Target, a cupin from Roseburia (possibly one domain of a longer protein): MSTLKNLPTEKAQPLDHLIDIREHQVVSMSLSNSDHVRMTMLAFADGEDVREEEYPGDTMYVLLDGEAYIYTKDQNYLLQKGETLMIPEGISHGVKGNGAFKLMQITVTG
Starting binder, a nanobody (VHH) of 122 residues: EVQLQASGGGFVQPGGSLRLSCAASGSLSDFMGVGWFRQAPGKEREFVSAIYTVGSDKSYYADSVKGRFTISRDNSKNTVYLQMNSLRAEDTATYYCAPSSVGLHPKFFGYWGQGTQVTVSS

Co-folded model of the target and the binder:
């Protein structure tokens, strides 16, 4: 039983093709079966966002399609396709788009 | 595809208490968190509360239930609880629990399974 799921095993594909944006929704797809590592792809429709929350571990984002902001109380980080940012545990942050976007979220708990 | 099952609903008078249970078919640590939602007839689904099930047990509440409801977890029993105190008629709804692999924002939770009915009436 693999610790990763919902990923291609027979033909390489662009990562962002594995998830589709749906109007008026935030779509999520889990990529992991691990107690300590949560890997999730997310697709946000234009205008969708999520408010700040304090995640239970270091959290890394990789932008896959579109543009998005990762924001904290003090900072607002624009991510463009292929860029990454890590927010340490204990720092509350949110996600909002500049249009529709897709990203991967990885949270490691400890 | 881990399943969550809500239970513990019932009929109660205003001012009363109930404790709901959300039992997982697997380990709670397979989720990032569990959330409670409710839906009254003719109304939209409403976020109630959520808790992380790994790492810290930090929790969040809708303004309408703060101070009256308490969410908690017991990973050894693979169950999340919602203690509902000082119940009011407006708390009448079907209550659902759902997992998240992402975070606790209401948009991260899908609509899951059968709920448990809570009816608050004099």
């Amino acid at each position: 039983m693999s610790t990763l799921k919902n990923l291609p095993t027979e033909k390489a594909q662009p990562l962002d093709h594995l998830i589709d944006i749906r109007e008026h929704q935030v779509v999520s797809m889990s990529l992991s079966n691990s107690d300590h590592v949560r890997m999730t792809m997310l697709a946000f429709a234009d205008g969708e966002d999520v408010r700040e929350e304090e995640y239970p571990g270091d959290t890394m984002y990789v932008l896959l399609d579109g543009e998005a902001y990762i924001y904290t109380k003090d900072q607002n980080y624009l991510l463009q396709k292929g860029e990454t940012l890590m927010i340490p545990e204990g720092i509350s942050h949110g996600v909002k788009g500049n249009g529709a976007f897709k990203l991967m979220q990885i949270t490691v708990t400890g | 595809e881990v399943q969550l099952q809500a239970s513990g609903g019932g009929f109660v008078q205003p001012g009363g208490s109930l404790r709901l249970s959300c039992a997982a078919s697997g380990s709670l640590s397979d989720f990032m968190g569990v959330g409670w939602f409710r839906q009254a007839p003719g109304k939209e689904r409403e976020f109630v509360s959520a808790i992380y099930t790994v790492g810290s047990d930090k929790s969040y509440y809708a303004d309408s239930v703060k101070g009256r409801f308490t969410i908690s977890r017991d990973n050894s029993k693979n169950t999340v609880y919602l203690q509902m105190n000082s119940l009011r008629a407006e708390d009448t709804a079907t209550y659902y629990c759902a997992p998240s692999s992402v975070g606790l924002h209401p948009k991260f939770f899908g609509y899951w399974g059968q709920g448990t009915q809570v009816t608050v009436s004099s």

Numbering is sequential along each chain shown, not an antibody scheme. Every structure and every outcome below is computed from models of the complex; nothing here is measured.

The site on the target mixes strands and loops. It is rich in acid (Asp35, Glu48, Asp49, Glu53, Glu54), with Arg38 and Arg51 as basic spots and Val26, Val37, Leu42, Val50, Tyr55 and Pro56 as greasy ones. In the starting model, the binder's CDR1 lies near target Asp35 and Arg38. Its CDR2 reaches target Glu53 to Pro56, where Tyr52 hydrogen-bonds to Glu53 and Lys58 forms a salt bridge with Glu54. In CDR3, Val102 rests on target Thr40 and Leu42, Phe108 on Val50, and Lys107 pairs with Glu48 and Asp49. Each step changes the best design so far, and a set of mutations is kept only if it is predicted to do better.

Step 1 is Ser29→Thr/Val54→Ile. What is modeled here appears to impair binding to the target, and the set is dropped. Ser29, in CDR1, hydrogen-bonds to target Asp35, and its backbone does the same to Arg38. Val54, in CDR2, only grazes Asp35, Arg38, Pro56 and Thr109. Neither new side chain can be placed with confidence. Both mutations are conservative, and the contacts don't explain the loss.

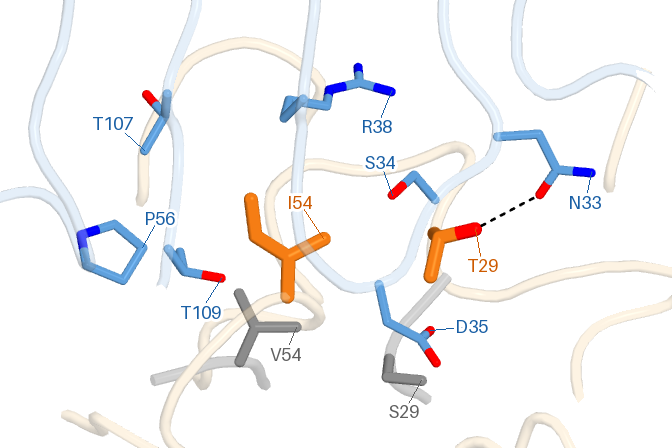
Ser29→Thr and Val54→Ile, old side chains gray and new ones orange, near target Asn33, Ser34, Asp35 and Arg38 in blue. Here and below, any dashes link polar atoms that lie close in one sampled model; only those that persist from model to model count as bonds in the text.

Step 2 is Asp30→Ser/Gly103→Leu/Lys107→Arg. With this set, the predicted affinity for the target falls, and the best design so far stands. Asp30 (CDR1) sits uncomfortably near target Asp35, another acid. Gly103 (CDR3) lightly touches Glu53 and Tyr55, while Lys107 pairs with Glu48 and Asp49 and lies along Val26. The model gives no reliable placement for the replacements. Removing a like-charge clash does not rescue the set, and arginine keeps lysine's charge, so the cause stays open.

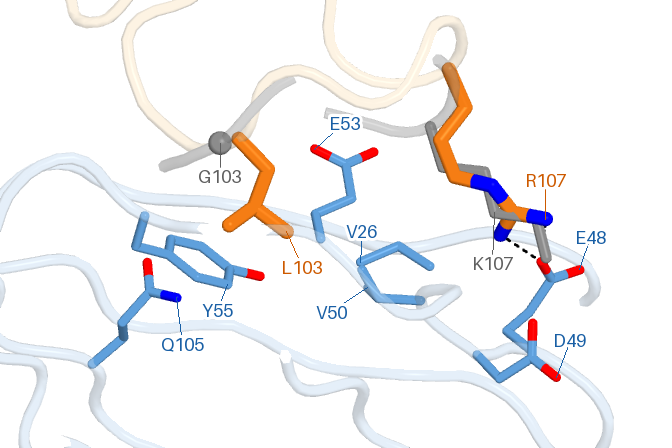
Gly103→Leu and Lys107→Arg near target Glu48, Asp49, Glu53 and Tyr55.

Step 3 is Ser29→Thr/Tyr52→Phe/Leu104→Asp. Note on this set: predicted binding goes down, and it is not carried forward. Tyr52 (CDR2) hydrogen-bonds to target Glu53 and to the backbone of Glu54, and lies against Glu54, Tyr55 and Pro56. Leu104 (CDR3) offers a backbone hydrogen bond to Glu53. The new contacts are uncertain. One likely problem is Asp104, which brings a negative charge close to the acidic Glu53, though the three mutations can't be separated.

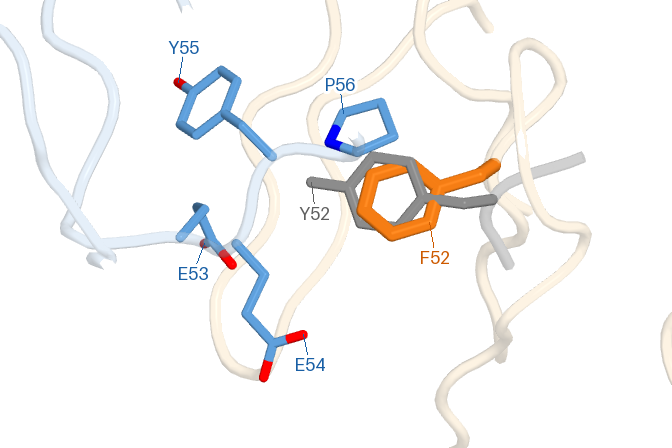
Tyr52→Phe near target Glu53, Glu54, Tyr55 and Pro56.

Step 4 is Ser29→Thr/Gly33→Leu/Val54→Ile. This is likely a far better binder than the running best, by prediction, and it becomes the best design so far. The binder shifts on the target. Thr29 hydrogen-bonds to target Asn33, rests on Ser34 and keeps its backbone bond to Arg38. Ile54 now lies against Asp35, Val37, Arg38 and Thr109. Asp30 leaves Asp35 for a salt bridge with Lys5, Asn75 in the framework hydrogen-bonds to Asp35, and Met32 trades Pro56 and Thr107 for Tyr55. Step 1 has the same set without Leu33 (CDR1), so Leu33 makes the difference in this context. It only brushes Glu53, so its own contacts don't show how.

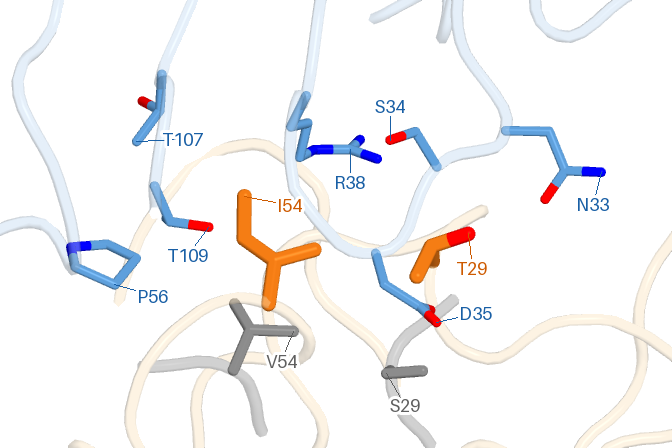
Ser29→Thr and Val54→Ile near target Asn33, Ser34, Asp35, Arg38 and Thr109.

Step 5 is Phe31→Leu/Leu104→Gln. Standing against the running best, the set is predicted to underperform by a wide margin, and it is dropped. Phe31 (CDR1) lightly touches target Arg38. Leu104 rests on Glu53 as well as bonding to it through its backbone. Neither replacement settles into a dependable position. Glutamine swaps a greasy side chain for a polar one, which may weaken that spot, but Phe31 changes too.

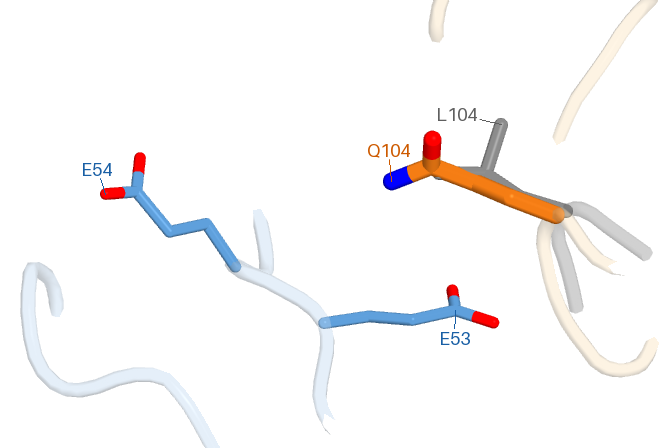
Leu104→Gln near target Glu53 and Glu54.

Step 6 is Tyr52→Asp/Leu104→Ala/Phe108→Ala. What is modeled here appears to impair binding strongly, so the best design so far is unchanged. Before the change, Tyr52 hydrogen-bonds to target Glu53 and covers Tyr55 and Pro56, Leu104 rests on Glu53, and Phe108 (CDR3) fills in against Val26 and Val50. None of the new contacts is trustworthy. The likely reason is that the set strips away greasy surface and puts an acid beside Glu53 and Glu54.

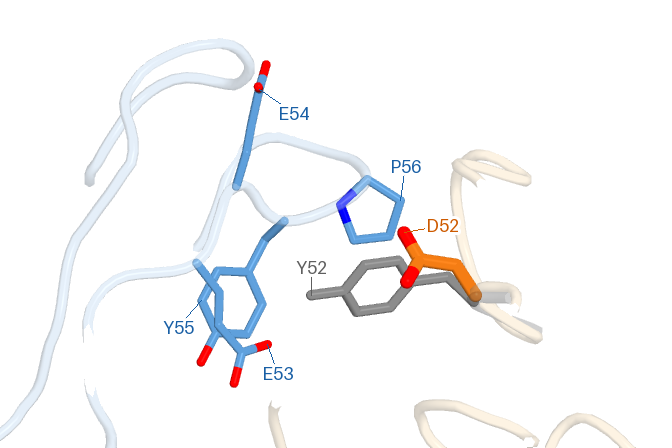
Tyr52→Asp, laid onto the earlier design's pose, near target Glu53, Glu54, Tyr55 and Pro56.

Step 7 is Thr29→Ser/Ile54→Gly/Lys58→Arg. With this set, the predicted affinity falls far, and it is not kept. Ser29 merely grazes target Asn33 and Arg38, and Gly54 touches only Asp35. Arg58 (CDR2) keeps the salt bridge with Glu54 but no longer lies along it. The hydrogen bonds from Asn75 to Asp35 and from Ser101 to Arg38 also vanish. Glycine has no side chain to cover Val37, which probably contributes.

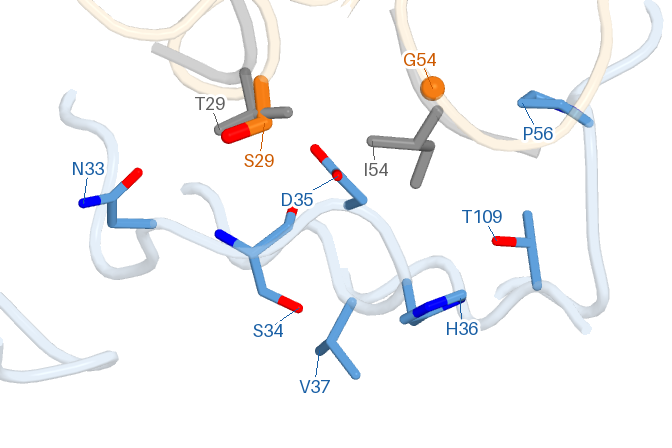
Thr29→Ser and Ile54→Gly near target Asn33, Ser34, Asp35, Val37 and Thr109.

Step 8 is Phe31→Ile/Ile54→Gly/Val102→Gly. Note on this set: binding goes down, by a large predicted margin, and the best design so far stays. Ile54 had covered target Asp35, Val37, Arg38 and Thr109, and Val102 (CDR3) had rested on Val26. The altered positions have no settled contacts in the model. Two glycines remove two greasy side chains that faced the target, a plausible but unisolated cause.

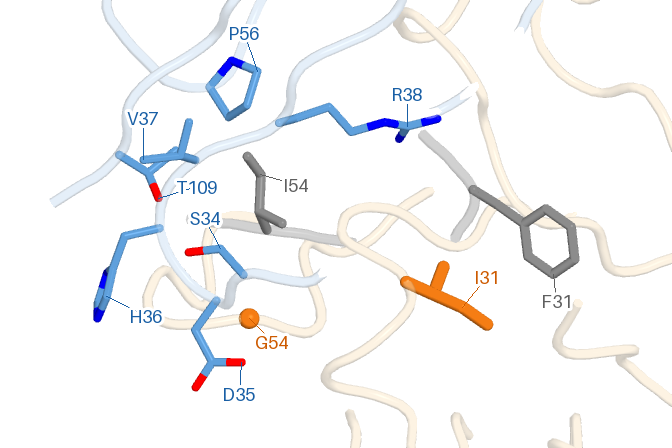
Phe31→Ile and Ile54→Gly near target Asp35, Val37, Arg38 and Thr109.

Step 9 is Met32→Asn/Ser101→Phe/Val102→Gly. This is likely a far poorer binder than the running best, as modelled, and it is dropped. Met32 (CDR1) lies on target Arg38 and Tyr55, Ser101 (CDR3) hydrogen-bonds to Arg38, and Val102 meets Val26. Where the replacements sit is unclear. Phenylalanine cannot make the side-chain hydrogen bond that Ser101 makes, and the other two mutations give up greasy surface; any of these may matter.

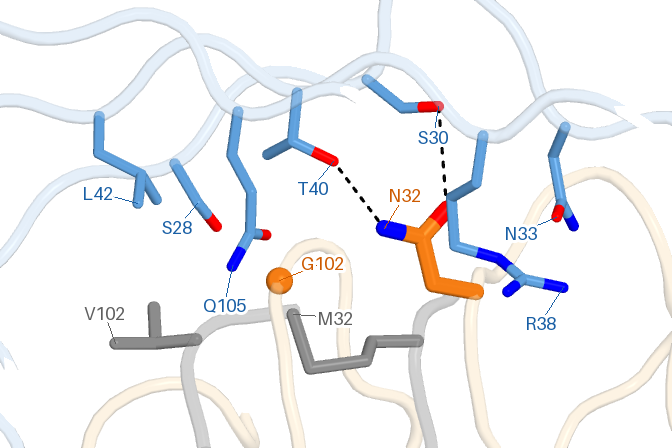
Met32→Asn and Val102→Gly near target Ser28, Arg38, Thr40 and Leu42.

Step 10 is Thr29→Arg/Phe108→Trp. Against the running best, the set is predicted to underperform heavily, and it is not carried forward. Arg29 looks well matched: it forms a salt bridge with target Asp35 and rests on Asn33 and Ser34. Backbone bonds from Phe31 to Arg38 and from Gly55 to Asp35 appear as well. But Trp108 keeps Val26 and loses Val50, Ile54 leaves Val37, and Tyr52 and Tyr60 lose their hydrogen bonds to Glu53 and the Glu54 backbone. The new charge pair evidently doesn't make up for the rest.

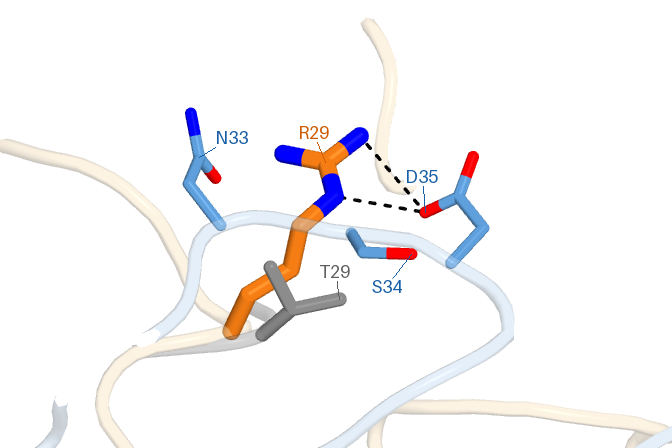
Thr29→Arg near target Asn33, Ser34 and Asp35.

Step 11 is Lys58→Tyr/Val102→Met. What is modeled here appears to impair binding severely, and the best design so far holds. Lys58 pairs with target Glu54 and lies along it, while Val102 sits on Val26. The new side chains have no clear resting place. Tyrosine lacks the positive charge that answers Glu54, a likely cost. Methionine is still greasy, so polarity can't be the objection there.

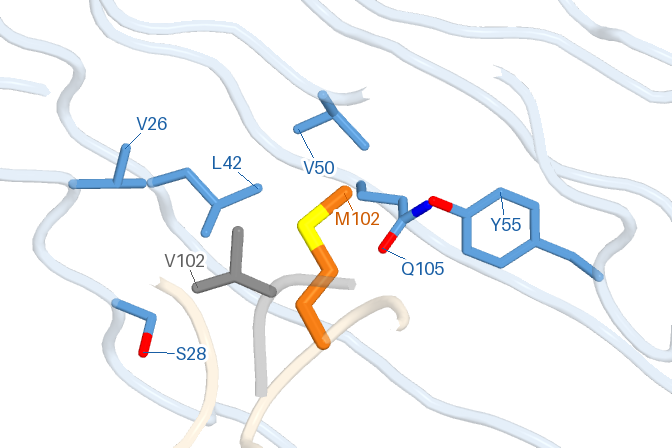
Val102→Met near target Val26, Ser28, Leu42 and Val50.

Step 12 is Thr29→Trp/Ile54→Lys/Lys107→Arg. With this set, the predicted affinity drops a long way, and it is dropped. Several contacts look good: Trp29 hydrogen-bonds to target Asp35 and rests on Asn33 and Ser34, and Arg107 pairs with both Glu48 and Asp49. Lys54, however, trades its place on Asp35, Val37, Arg38 and Thr109 for one hydrogen bond to the Ser34 backbone, and Asn75 loses Asp35. A charged side chain probably suits the patch around Val37 poorly.

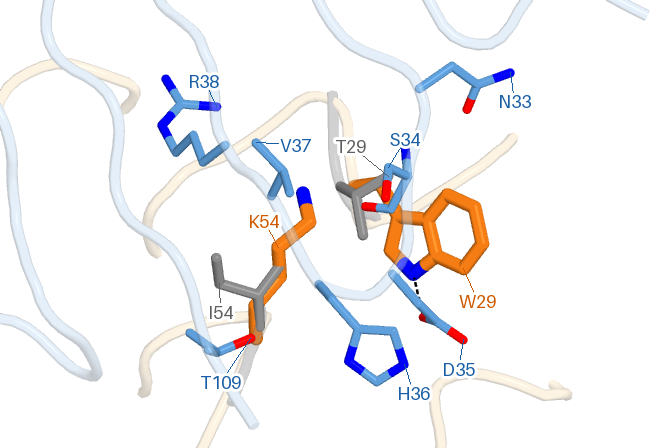
Thr29→Trp and Ile54→Lys near target Ser34, Asp35, Val37 and Arg38.

Step 13 is Met32→Gln/Val102→Lys. Note on this set: predicted binding goes down steeply, and nothing is carried forward. Met32 covers target Arg38 and Tyr55, and Val102 covers Val26. The replacements' contacts can't be relied on. Both mutations put polar or charged groups where greasy ones sat, and Lys102 next to Val26 looks especially out of place.

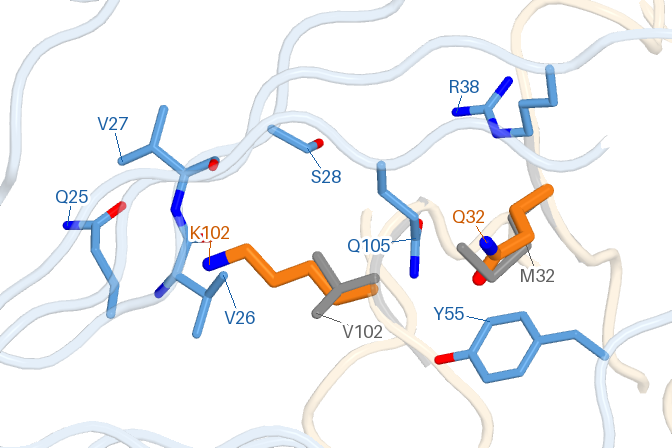
Met32→Gln and Val102→Lys, laid onto the earlier design's pose, near target Val26, Arg38 and Tyr55.

Step 14 is Phe31→Val/Gly55→Phe/Ser101→Tyr. This is likely a much poorer binder than the running best, by prediction, and the set is rejected. Yet Phe55 (CDR2) spreads over target Asp35, His36, Val37, Arg38, Pro56, Thr107 and Thr109, where Gly55 grazed only Asp35 and Thr109. Tyr101 rests on Ser30. The binder shifts, and Met32 returns to Pro56 and Val102 to Thr40 and Leu42, as in the starting design. Thr29 loses Ser34 and Tyr52 loses Glu53. The bulk added at two positions may push the binder out of its better pose.

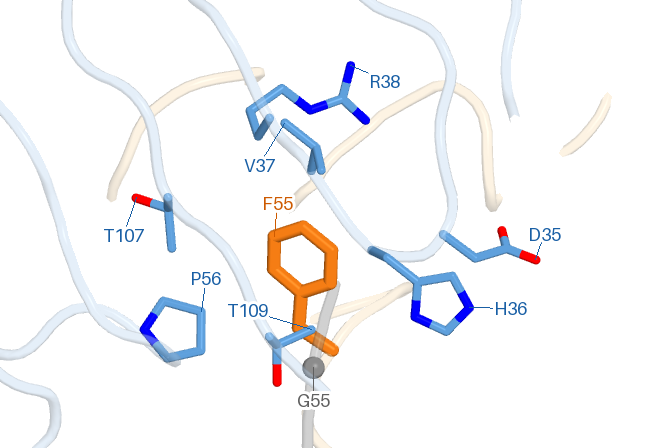
Gly55→Phe near target Asp35, Val37, Arg38, Pro56 and Thr109.

Step 15 is Ile54→Glu/Lys58→Arg. Against the running best, the set is expected to underperform by a large margin, and it is not kept. Ile54 lies on target Asp35 and Val37, and Lys58 holds Glu54. The model is unsure of both new side chains. Glu54 of the binder would bring a negative charge toward the target's Asp35, which likely repels it.

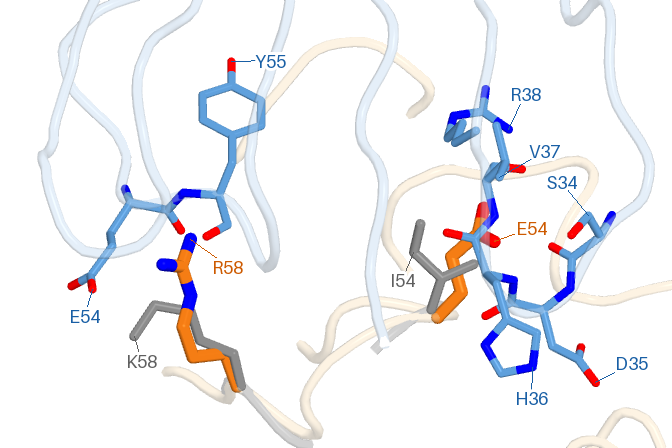
Ile54→Glu and Lys58→Arg, laid onto the earlier design's pose, near target Asp35, Val37, Arg38 and Glu54.

Step 16 is Leu33→Gly/Lys58→Arg. What is modeled here appears to impair binding badly, and the best design so far remains. Leu33 only brushes target Glu53, and Lys58 holds Glu54; the new contacts are unresolved. Arginine keeps the positive charge, so charge alone doesn't account for the drop. The loss of Leu33 fits step 4, but this pair doesn't isolate it.

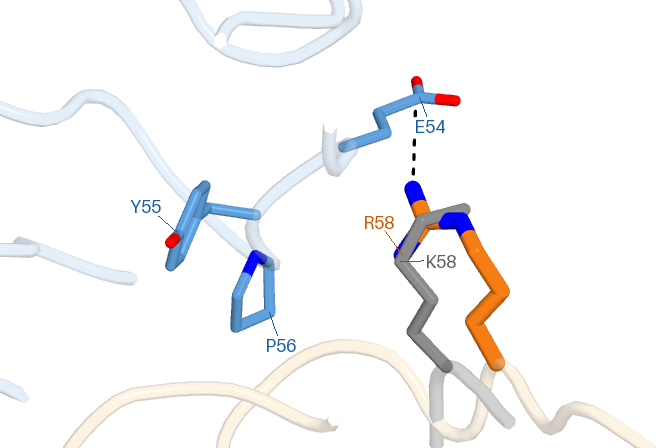
Lys58→Arg near target Glu54, Tyr55 and Pro56.

Step 17 is Met32→Asn/Ile54→Thr/Leu104→Phe. With this set, the predicted affinity falls sharply, and it is dropped. The three originals cover target Arg38 and Tyr55, the Asp35 to Arg38 stretch with Thr109, and Glu53. Their replacements have no dependable contacts. Asn32 and Thr54 are more polar than what they replace, which probably costs greasy contact, while Phe104 is greasy but larger than leucine.

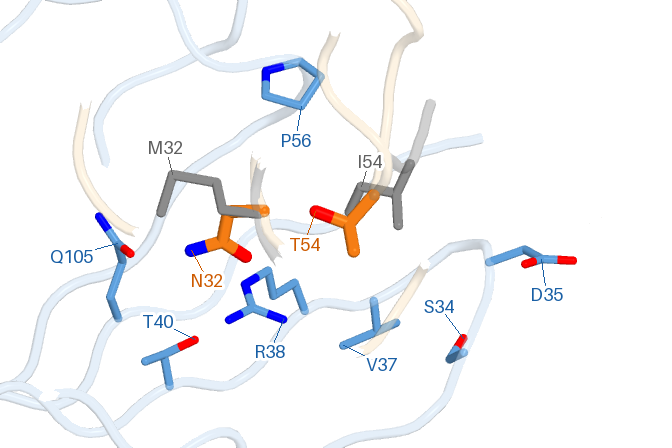
Met32→Asn and Ile54→Thr, laid onto the earlier design's pose, near target Asp35, Val37, Arg38 and Pro56.

Step 18 is Tyr52→Trp/Gly110→Thr. Note on this set: predicted binding goes up, plainly, and it becomes the best design so far. Trp52 gives up the hydrogen bond to target Glu53 but stays on Tyr55 and Pro56. Its larger aromatic surface may suit those two residues. Thr110 (CDR3), like the glycine before it, has no steady contact with the target, and its share is unknown. Backbone bonds from Phe31 to Arg38 and from Gly55 to Asp35 also appear, but step 10 gains the same two and still loses.

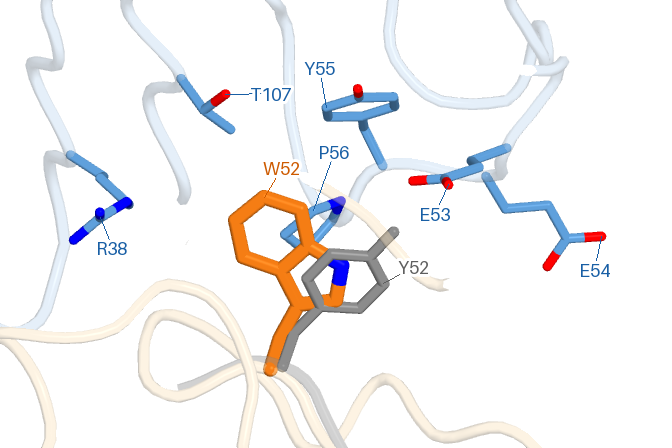
Tyr52→Trp near target Glu53, Glu54, Tyr55 and Pro56.

Step 19 is Asp30→Glu/Trp52→Ile/Lys107→His. This is likely a far poorer binder than the running best, as computed, and it is not carried forward. Asp30 pairs with target Lys5, Trp52 covers Tyr55 and Pro56, and Lys107 pairs with Glu48. No replacement has a firm position. Isoleucine lacks the aromatic ring, and histidine is a weaker positive charge than lysine; either may hurt, while Glu30 at least keeps its charge.

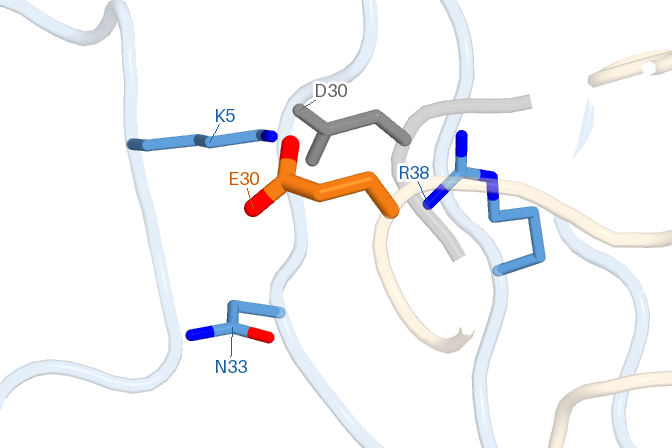
Asp30→Glu near target Lys5, Asn33 and Arg38.

The best design overall is the one from step 18. It carries Ser29→Thr, Gly33→Leu, Tyr52→Trp, Val54→Ile and Gly110→Thr, and is predicted to bind far better than the start.

Final binder: EVQLQASGGGFVQPGGSLRLSCAASGSLTDFMLVGWFRQAPGKEREFVSAIWTIGSDKSYYADSVKGRFTISRDNSKNTVYLQMNSLRAEDTATYYCAPSSVGLHPKFFTYWGQGTQVTVSS

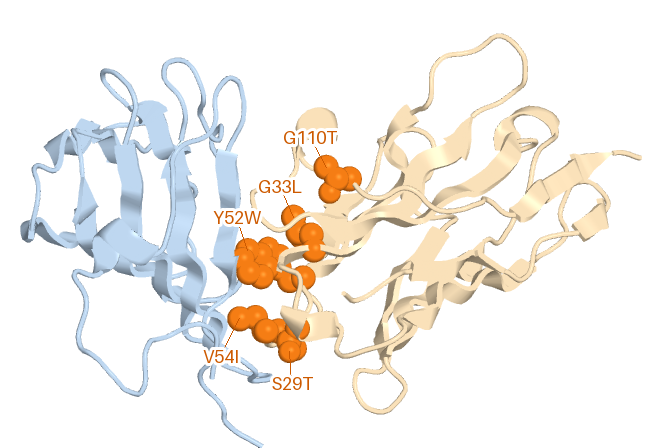
The whole final complex, target pale blue and binder pale orange, with the side chains that differ from the start as orange spheres.

What this target wants, as far as the predictions go, is a binder that answers its acids with positive charge and covers its greasy patches. Most mutations were tried together, so most of these lessons are tentative.

At position 52, the predictions favor a large aromatic: tryptophan is in the best design, and phenylalanine, aspartate and isoleucine all appear in losing sets. At 54 they favor isoleucine against target Val37 and its neighbors; glycine, threonine, lysine and glutamate all sit in sets that lose heavily. Leu33 has the clearest support, since adding it to an otherwise losing pair reverses the outcome, although its contacts don't say why.

Lysine is favored at 58, facing target Glu54, and at 107, facing Glu48. Arginine has the right charge, yet no set containing it at either position wins. In the greasy places, the predictions favor keeping Met32, Val102, Leu104 and Phe108, as every set that changes one of them loses. Thr29 works in the company of Leu33, and the larger arginine and tryptophan there bring new contacts without a better prediction.

Things to avoid are acids facing target Asp35 or Glu53, glycine or charge in the greasy patches, and bulk at 55 and 101. New contacts alone are a poor guide: steps 10, 12 and 14 all gain some and are still predicted to bind far worse.